Student: The target is an MBL fold metallo-hydrolase from Actinomycetes, and the binder is a 64-residue minibinder.
Target sequence: MDLVRTKGVFALDGQSFDVENNIWLVGDDREVLVIDAAHDAGPIIEGIDERRVVAIVCTHGHNDHINAALDVHGFVGQVPIALHDDDRMLWSQIYVARGPDMPLRDGQTFEVAGARLRVIHTPGHSPGGVCLYLESEGVLFSGDTLFKGGPGATGRSFSDFPTIIESIRTKLATDGPRPQFFLLPHRPQQ
Starting binder sequence: MIERRLEELFRLFDEAFNAILEKRGIEVRFSKDWDEYMERVRENYTEEDIEIIESFVRELMRRQ

Predicted complex (target, then binder):
């Protein structure tokens, strides 16, 4: 699992901020899944190296999570770009000529390098926000549902604080009725 | 005042929620660095939002 960092601008509702985004490359030395292709495709393509890309997955539709997705796709070829349908209007603010290829759904899985990556729909920061749970490693790719130190921000268009707290309560913080999060906690076999 | 209260509640959330994740062996991978973003998180929250996060923090703390 590799991390690529790119710098750019987060822009929404007529405001913009300088940001540095983490792009997660999940896989092994042969194949990889790309999470949140942002800002500059160059470093992302370099991080992919010669590996086969199985999918380009977007945790949500804000510009700083999708704005390198088409450039990466154009370089690596025939792979799906995946986004939850409830964020299509956010995608459309950035890209007008082409939509994502695959709708994400709660409970959907991706197979990469013999591991399973599970989609958890966690609306609130955006309507289509998701987390991705790597079951074998006990690793949660939170997108913007969780920030270091707190829940993901709300207060921008299409966000809702009560909704993000309910998503965290019922899908991330509880043993809950959702099998994909209720699966056994990852513990080192020491 | 709302901002200071929200900061304390977010700190308590982080402590309680991370304890639950650690007990389950779950690590989080974040999409961006958080520290400079704290100023924006304090914007536009209502008293209703404070009540919601306070109630949730109390729930999380009961699990410890």
């Amino acid at each position: 699992m590799d991390l690529v960092r790119t710098k750019g601008v987060f822009a929404l509702d007529g405001q913009s901020f300088d940001v540095e985004n983490n792009i997660w490359l999940v896989g092994d030395d042969r194949e990889v899944l790309v999470i949140d292709a942002a800002h500059d495709a160059g470093p992302i393509i370099e991080g992919i190296d010669e590996r086969r890309v199985v999918a380009i997955v977007c945790t949500h539709g804000h510009n700083d999570h999708i704005n390198a997705a088409l450039d990466v796709h154009g370089f690596v070829g025939q792979v799906p770009i995946a986004l939850h349908d409830d964020d299509r209007m956010l995608w459309s603010q950035i890209y007008v000529a082409r939509g994502p290829d695959m709708p994400l759904r709660d409970g959907q899985t991706f197979e990469v390098a013999g591991a399973r990556l599970r989609v958890i729909h966690t609306p609130g920061h955006s309507p289509g926000g998701v987390c991705l749970y790597l079951e074998s490693e006990g690793v949660l790719f939170s997108g913007d549902t969780l920030f270091k130190g707190g829940p993901g921000a709300t207060g921008r268009s299409f966000s809702d604080f009560p909704t993000i707290i309910e998503s965290i309560r019922t899908k991330l913080a509880t043993d809950g009725p959702r099998p994909q999060f209720f699966l056994l906690p990852h513990r080192p076999q020491q | 005042m709302i901002e200071r209260r929200l900061e304390e509640l977010f700190r308590l959330f982080d402590e309680a929620f991370n304890a639950i994740l650690e007990k389950r062996g779950i690590e989080v991978r974040f999409s961006k660095d958080w520290d400079e973003y704290m100023e924006r998180v304090r914007e536009n929250y209502t008293e209703e939002d404070i009540e919601i996060i306070e109630s949730f923090v109390r729930e999380l703390m009961r699990r410890q």
Every structure and every change in binding discussed here is computed by a structure prediction model, not measured.

Student: Trial 1 makes four replacements in the binder: F13M in helix 1, R29L in strand 1, and F56Y and E59M in helix 3. What happens?

Tutor: Together they are predicted to impair binding severely, so the start remains the best design so far. L29 keeps its strand pairing with the target's L140 and S142, and M13 still touches P151 but leaves L146, G150 and I168. Y56 loses R169 and A173. E59 had a salt bridge with the target's R169, and M59 has no steady contact. Losing that charge pair probably contributes, but the whole binder also shifts, so no single replacement can be blamed.

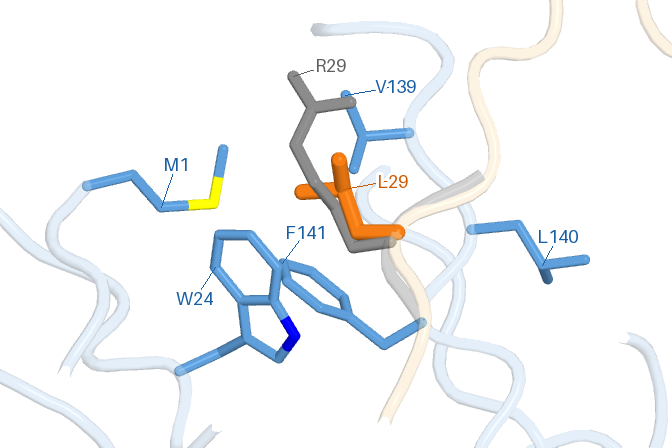
Binder replacement R29L near target residues M1, W24, V139, L140 and F141, with the old side chain gray, the new one orange and the target blue. Each close-up shows one of several predicted models, with close polar atoms joined by dashes; the description keeps to bonds found in a majority of the models.

Student: Trial 2 returns to the start and tries F30A and S31G in the loop after strand 1, plus W34E and R40I in helix 2. Does it help?

Tutor: No, this set is predicted to be deleterious, and the start stays in place. F30 lies against the target's L146, F147 and K148; A30 reaches only F147, though its backbone still bonds to N22 and W24. G31 loses the serine's hydrogen bond to D144. E34 gains contacts with F147 and K148, which evidently don't compensate. A likely factor is the lost hydrophobic bulk at 30.

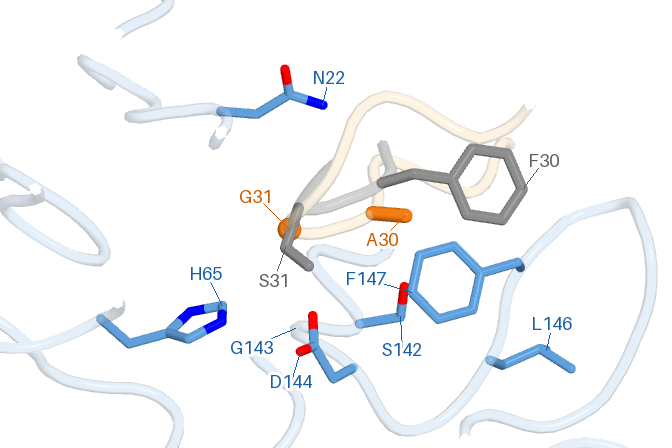
Binder replacements F30A and S31G near target residues N22, H65, S142, G143, D144, L146 and F147.

Student: Trial 3 is smaller: R24N at the end of helix 1 and Y45F in the loop before helix 3, again on the start. How does this pair fare?

Tutor: It is predicted to impair binding, and the start is kept. R24's side chain bonds to the backbone of the target's T174; N24 loses that bond and only grazes R178. F45 still packs on F161, as Y45 did. The shorter, uncharged side chain at 24 is the likelier problem, although the two replacements aren't tested apart.

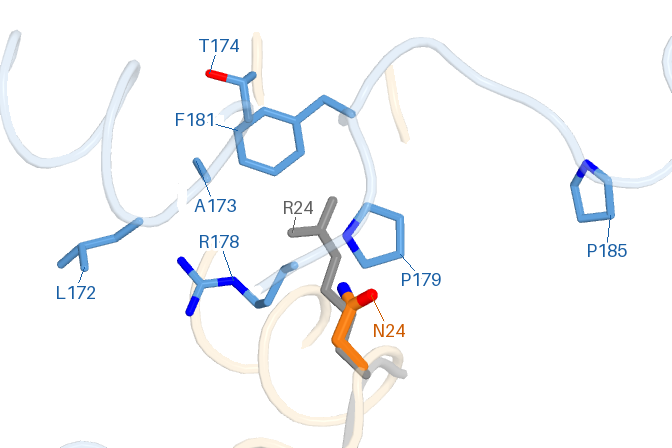
Binder replacement R24N near target residues L172, A173, T174, R178, P179, F181 and P185.

Student: Trial 4 puts F13L in helix 1, E27D and V28K in strand 1, and E59Q in helix 3 of the start. Is any of that tolerated?

Tutor: As a set, it is predicted to be strongly deleterious, so the start still stands. L13 gives up L146, G150 and I168 for F161 and I165. D27 keeps its backbone pairing with G138 and L140, while K28 merely grazes L140 and L146. Q59 loses the salt bridge with R169, which may well cost binding because glutamine is uncharged. The binder shifts again, blurring each contribution.

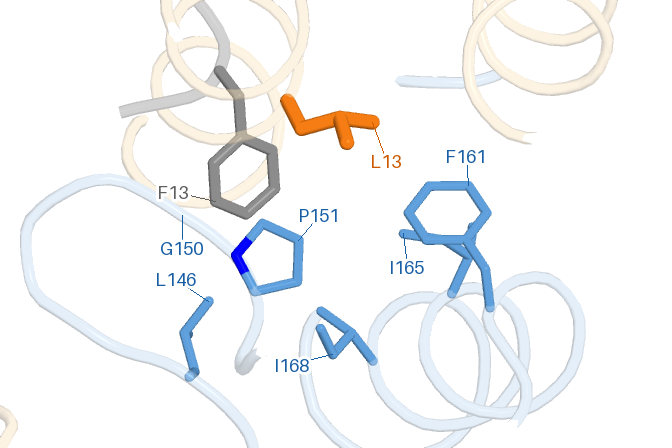
Binder replacement F13L near target residues L146, G150, P151, F161, I165 and I168.

Student: Trial 5 tries E27V in strand 1 and I53L in helix 3, on the start. What do these do?

Tutor: This pair is predicted to improve binding, and it becomes the best design so far. V27 keeps the same backbone pairing with the target's G138 and L140. L53 still packs on F161 and adds P151, while F13 loses I168. The extra hydrophobic contact at 53 may help, but the trial doesn't separate it from E27V.

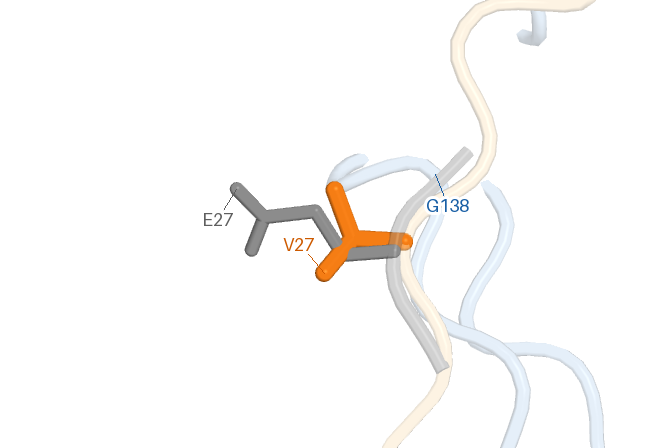
Binder replacement E27V near target residue G138.

Student: Trial 6 builds on that design with R24D in helix 1, K32E and Y45L in loops, and L60I in helix 3. Can the binder accept acids at 24 and 32?

Tutor: Binding is predicted to suffer badly, and the trial 5 design is retained. K32 forms salt bridges with the target's D64 and D144 and bonds to H65. E32 instead puts a negative charge beside those two acids, so repulsion is a likely cause. D24 also loses R24's bond to T174. L45 keeps F161, and position 60 has little contact either way.

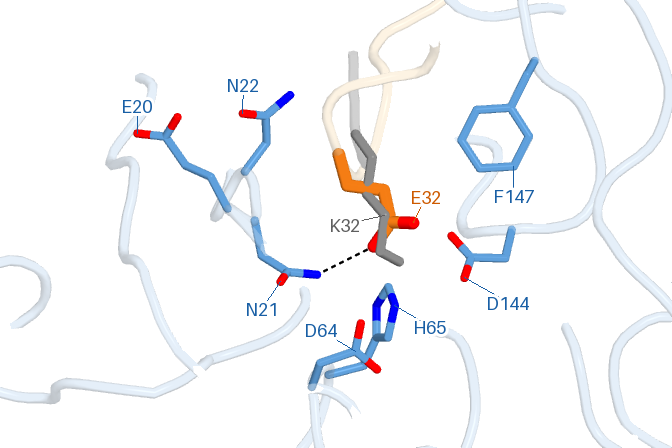
Binder replacement K32E near target residues E20, N21, N22, D64, H65, D144 and F147.

Student: Trial 7 keeps a positive charge at 24 with R24K, and adds S31G in the loop. Does that change the picture?

Tutor: The pair is predicted to be neutral, so the best design so far doesn't change. K24 bonds to T174 and to the backbone of G176, and packs on P177. G31 keeps its backbone pairing with N22 but loses the serine's bond to D144. Lysine probably substitutes well for arginine here because both are long and positively charged.

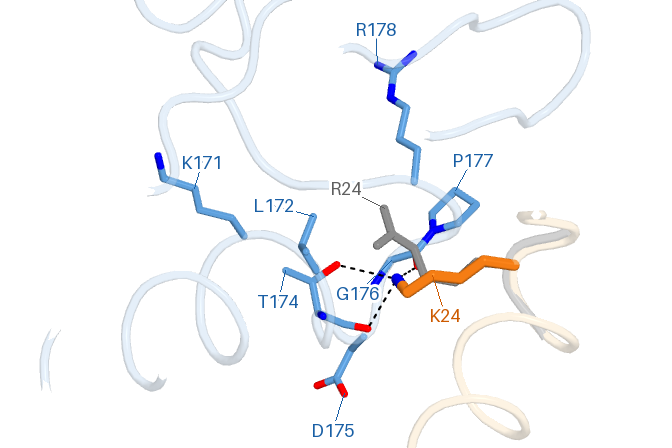
Binder replacement R24K near target residues K171, L172, T174, D175, G176, P177 and R178.

Student: Trial 8 applies F17Q in helix 1, I26L and K32L in loops, and N44S in helix 2 to the trial 5 design. Does removing the charge at 32 matter?

Tutor: Overall, almost no change in binding is predicted, and the trial 5 design stays. L32 loses the salt bridges and the H65 bond but packs on N21 and F147. Q17 gives up I168, L172 and A173, yet its side chain bonds to the backbone of F147 and K148. S44 gains a bond to T154's backbone. Gains and losses may simply offset each other.

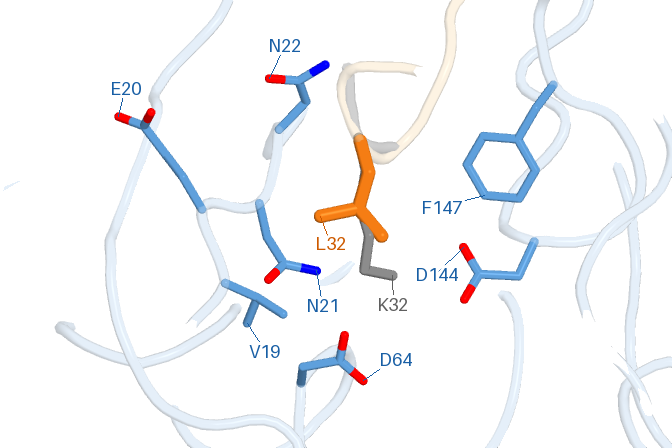
Binder replacement K32L near target residues V19, E20, N21, N22, D64, D144 and F147.

Student: Trial 9 tries F13I in helix 1, R29F in strand 1, W34Q in helix 2 and E59Y in helix 3, all on the same design. Is an aromatic at 29 useful?

Tutor: Not in this company: the combination is predicted to impair binding, and it isn't carried forward. F29 covers M1, W24, V139 and F141 and keeps the strand pairing. But I13 loses all steady contact, Q34 leaves F147, K148 and G149, and Y59 loses the salt bridge with R169. Less hydrophobic contact from 13 and 34 is a plausible reason, though the binder also shifts.

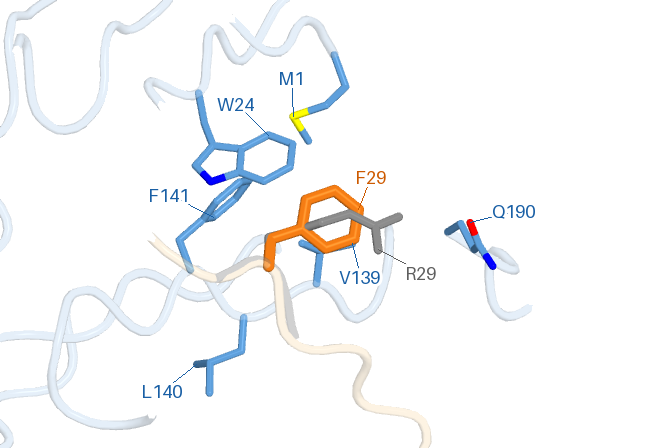
Binder replacement R29F near target residues M1, W24, V139, L140, F141 and Q190.

Student: Trial 10 pairs R24K with D33P, in the loop before helix 2. What does the proline do?

Tutor: With R24K, it is predicted to be neutral, so the trial 5 design remains the base. D33 has no steady contact, whereas P33 packs on the target's E20. K24 again bonds to T174 and to G176's backbone. Meanwhile F13 loses L146 and Y37 loses F147, so small gains and losses may balance.

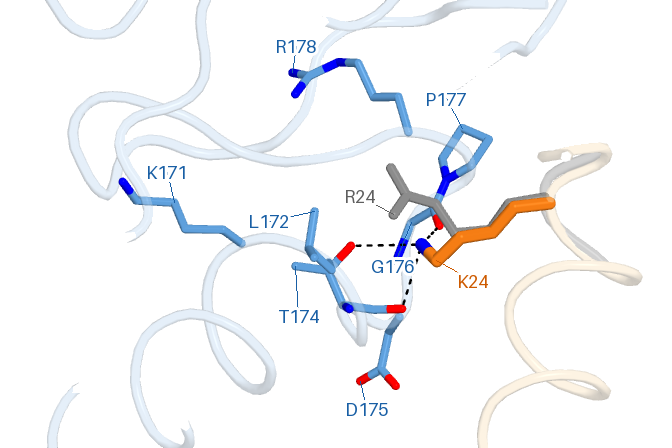
Binder replacement R24K near target residues K171, L172, T174, D175, G176, P177 and R178.

Student: Trial 11 replaces the loop phenylalanine with F30P and adds V41L in helix 2. Can proline hold that spot?

Tutor: The pair is predicted to be deleterious and is set aside. P30 keeps its backbone bonds to N22 and W24 and its contact with F147, but loses L146 and K148. L41 loses V41's contact with A153. As with A30, the smaller side chain probably covers too little of the hydrophobic patch.

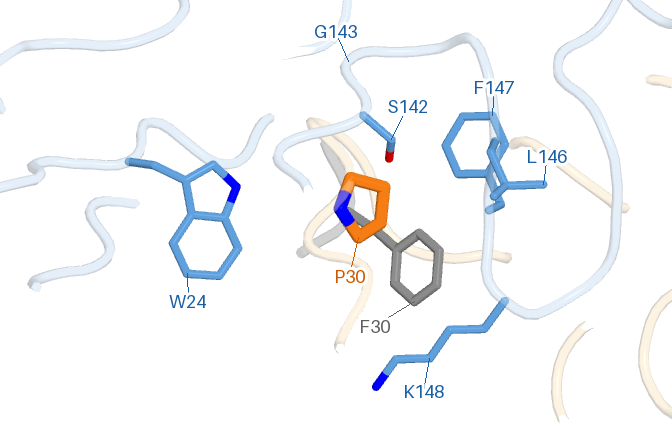
Binder replacement F30P near target residues W24, S142, G143, L146, F147 and K148.

Student: Trial 12 changes two neighbors in strand 1, V27K and V28I, still on the trial 5 design. Do longer side chains help?

Tutor: They are predicted to impair binding, so V27 and V28 stay. Oddly, K27 keeps the strand pairing, bonds to E137's backbone and packs on V139, while I28 swaps L140 for L146. The contacts don't explain the loss.

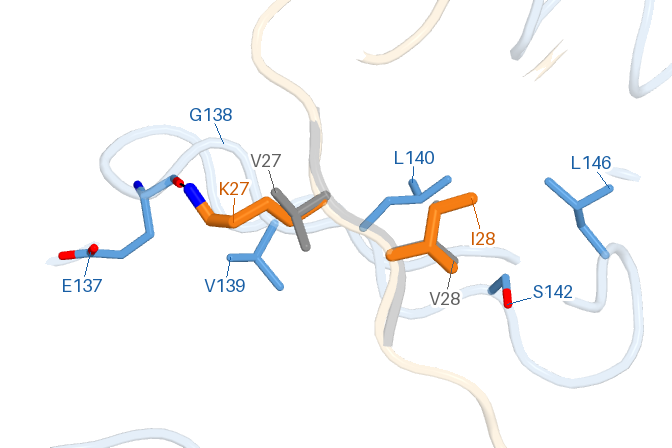
Binder replacements V27K and V28I near target residues E137, G138, V139, L140, S142 and L146.

Student: Trial 13 tests F30M in the loop and Y37F in helix 2. Is a bulky, flexible side chain enough at 30?

Tutor: This pair is predicted to impair binding, and both originals are kept. M30 holds every contact F30 had. F37 still packs on F147 and adds the target's F10 and V19, but loses Y37's bond to A153's backbone. That lost polar contact may be the cost, though an effect of M30 can't be excluded.

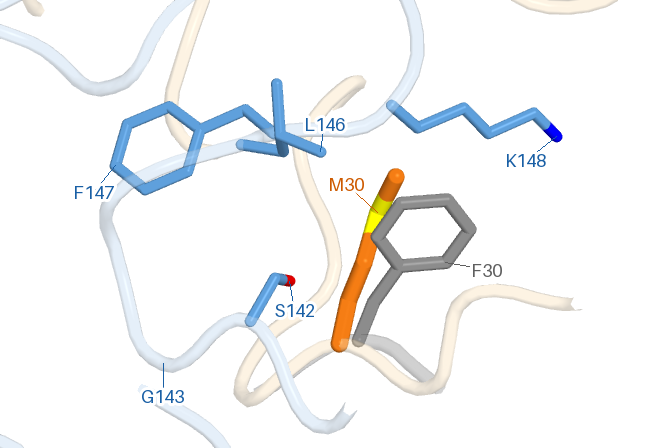
Binder replacement F30M near target residues S142, G143, L146, F147 and K148.

Student: Trial 14 places D49V and R63Y in helix 3. What do they change?

Tutor: Together they are predicted to be deleterious, and the base is unchanged. V49 packs on F161 just as D49 did. Y63 loses R63's bond to A173's backbone and rests on P185 instead, and I52 loses I165. The missing hydrogen bond is a reasonable suspect, not a proven one.

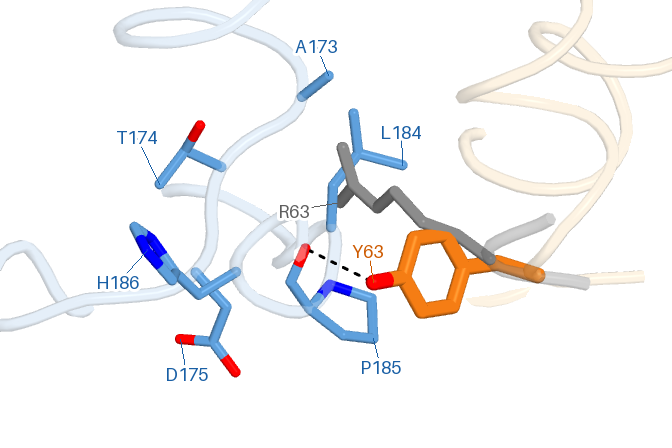
Binder replacement R63Y near target residues A173, T174, D175, L184, P185 and H186.

Student: Trial 15 combines F17M in helix 1, R29A in strand 1, D33P in the loop and D49K in helix 3. How does this set do?

Tutor: It is predicted to be beneficial, and it replaces the trial 5 design as the best design so far. M17 keeps I168, L172 and A173 but loses L146. A29 keeps W24, F141 and the strand pairing. P33 packs on E20, and K49 adds a bond to T154 while still touching F161. That new polar contact may help, but credit can't be divided among the four.

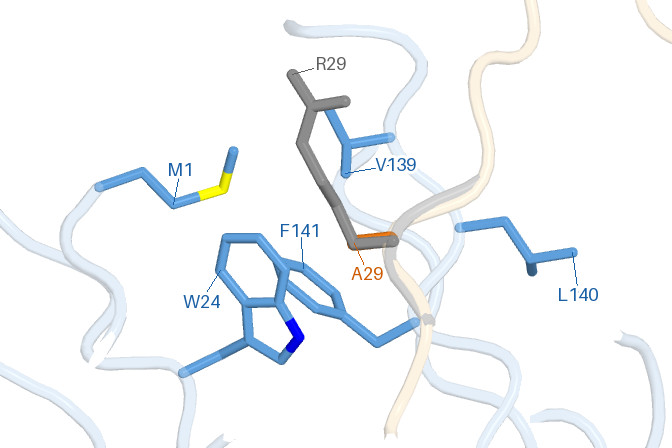
Binder replacement R29A near target residues M1, W24, V139, L140 and F141.

Student: Trial 16 starts from there with A29Y in strand 1, S31N and K32N in the loop, and L53I in helix 3. Does refilling position 29 pay off?

Tutor: Binding is predicted to drop sharply, so the trial 15 design stands. Y29 gains M1 and V139, and I53 packs on P151. N31 loses D144, and N32 loses both salt bridges and the H65 bond, keeping only a hydrogen bond to D144 there. The lost positive charge may matter, but K32L was tolerated in trial 8, so it is hardly the whole story.

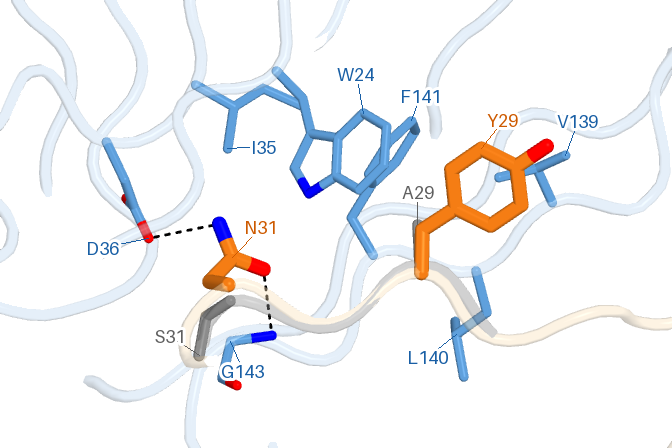
Binder replacements S31N and A29Y near target residues W24, I35, D36, V139, L140, F141 and G143.

Student: Which design is the overall best, then?

Tutor: The trial 15 design, predicted to bind better than the start. It carries F17M, E27V, R29A, D33P, D49K and I53L.
Final binder sequence: MIERRLEELFRLFDEAMNAILEKRGIVVAFSKPWDEYMERVRENYTEEKIEILESFVRELMRRQ

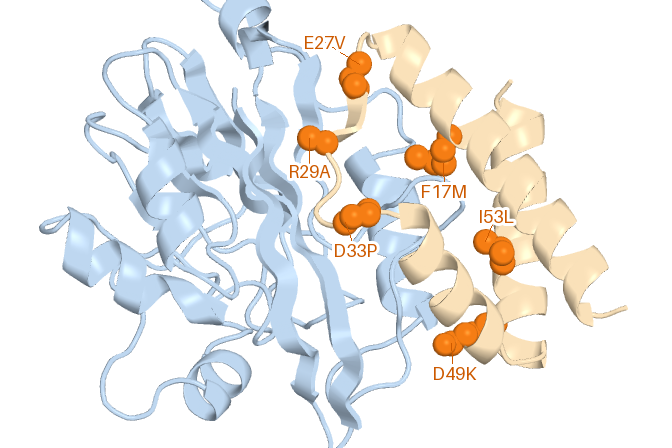
The whole final complex, with the target pale blue, the binder pale orange and the side chains that differ from the start shown as orange spheres.

Student: What does this target want from a binder?

Tutor: The predictions favor a hydrophobic core with well-placed charges around it. Keep phenylalanine at 13 and 30, facing the L146 to P151 stretch: every set that replaced either one scored worse, though always alongside other changes. At 24, use a long, positive side chain; lysine matches arginine, while sets with N or D lose. At 32, avoid an acid near D64 and D144; lysine suits them, though leucine was tolerated in one set. Keep E59 opposite R169, since all three sets that removed its charge did worse.

In strand 1, backbone pairing with G138, L140 and S142 persists through every replacement at 27 and 29, so it can't by itself separate good designs from poor ones. Valine at 27 and alanine at 29 appear in the improved sets, while larger side chains at 29 bring more contacts without a predicted gain. Lysine at 49 and proline at 33 look compatible, but their separate effects remain unknown.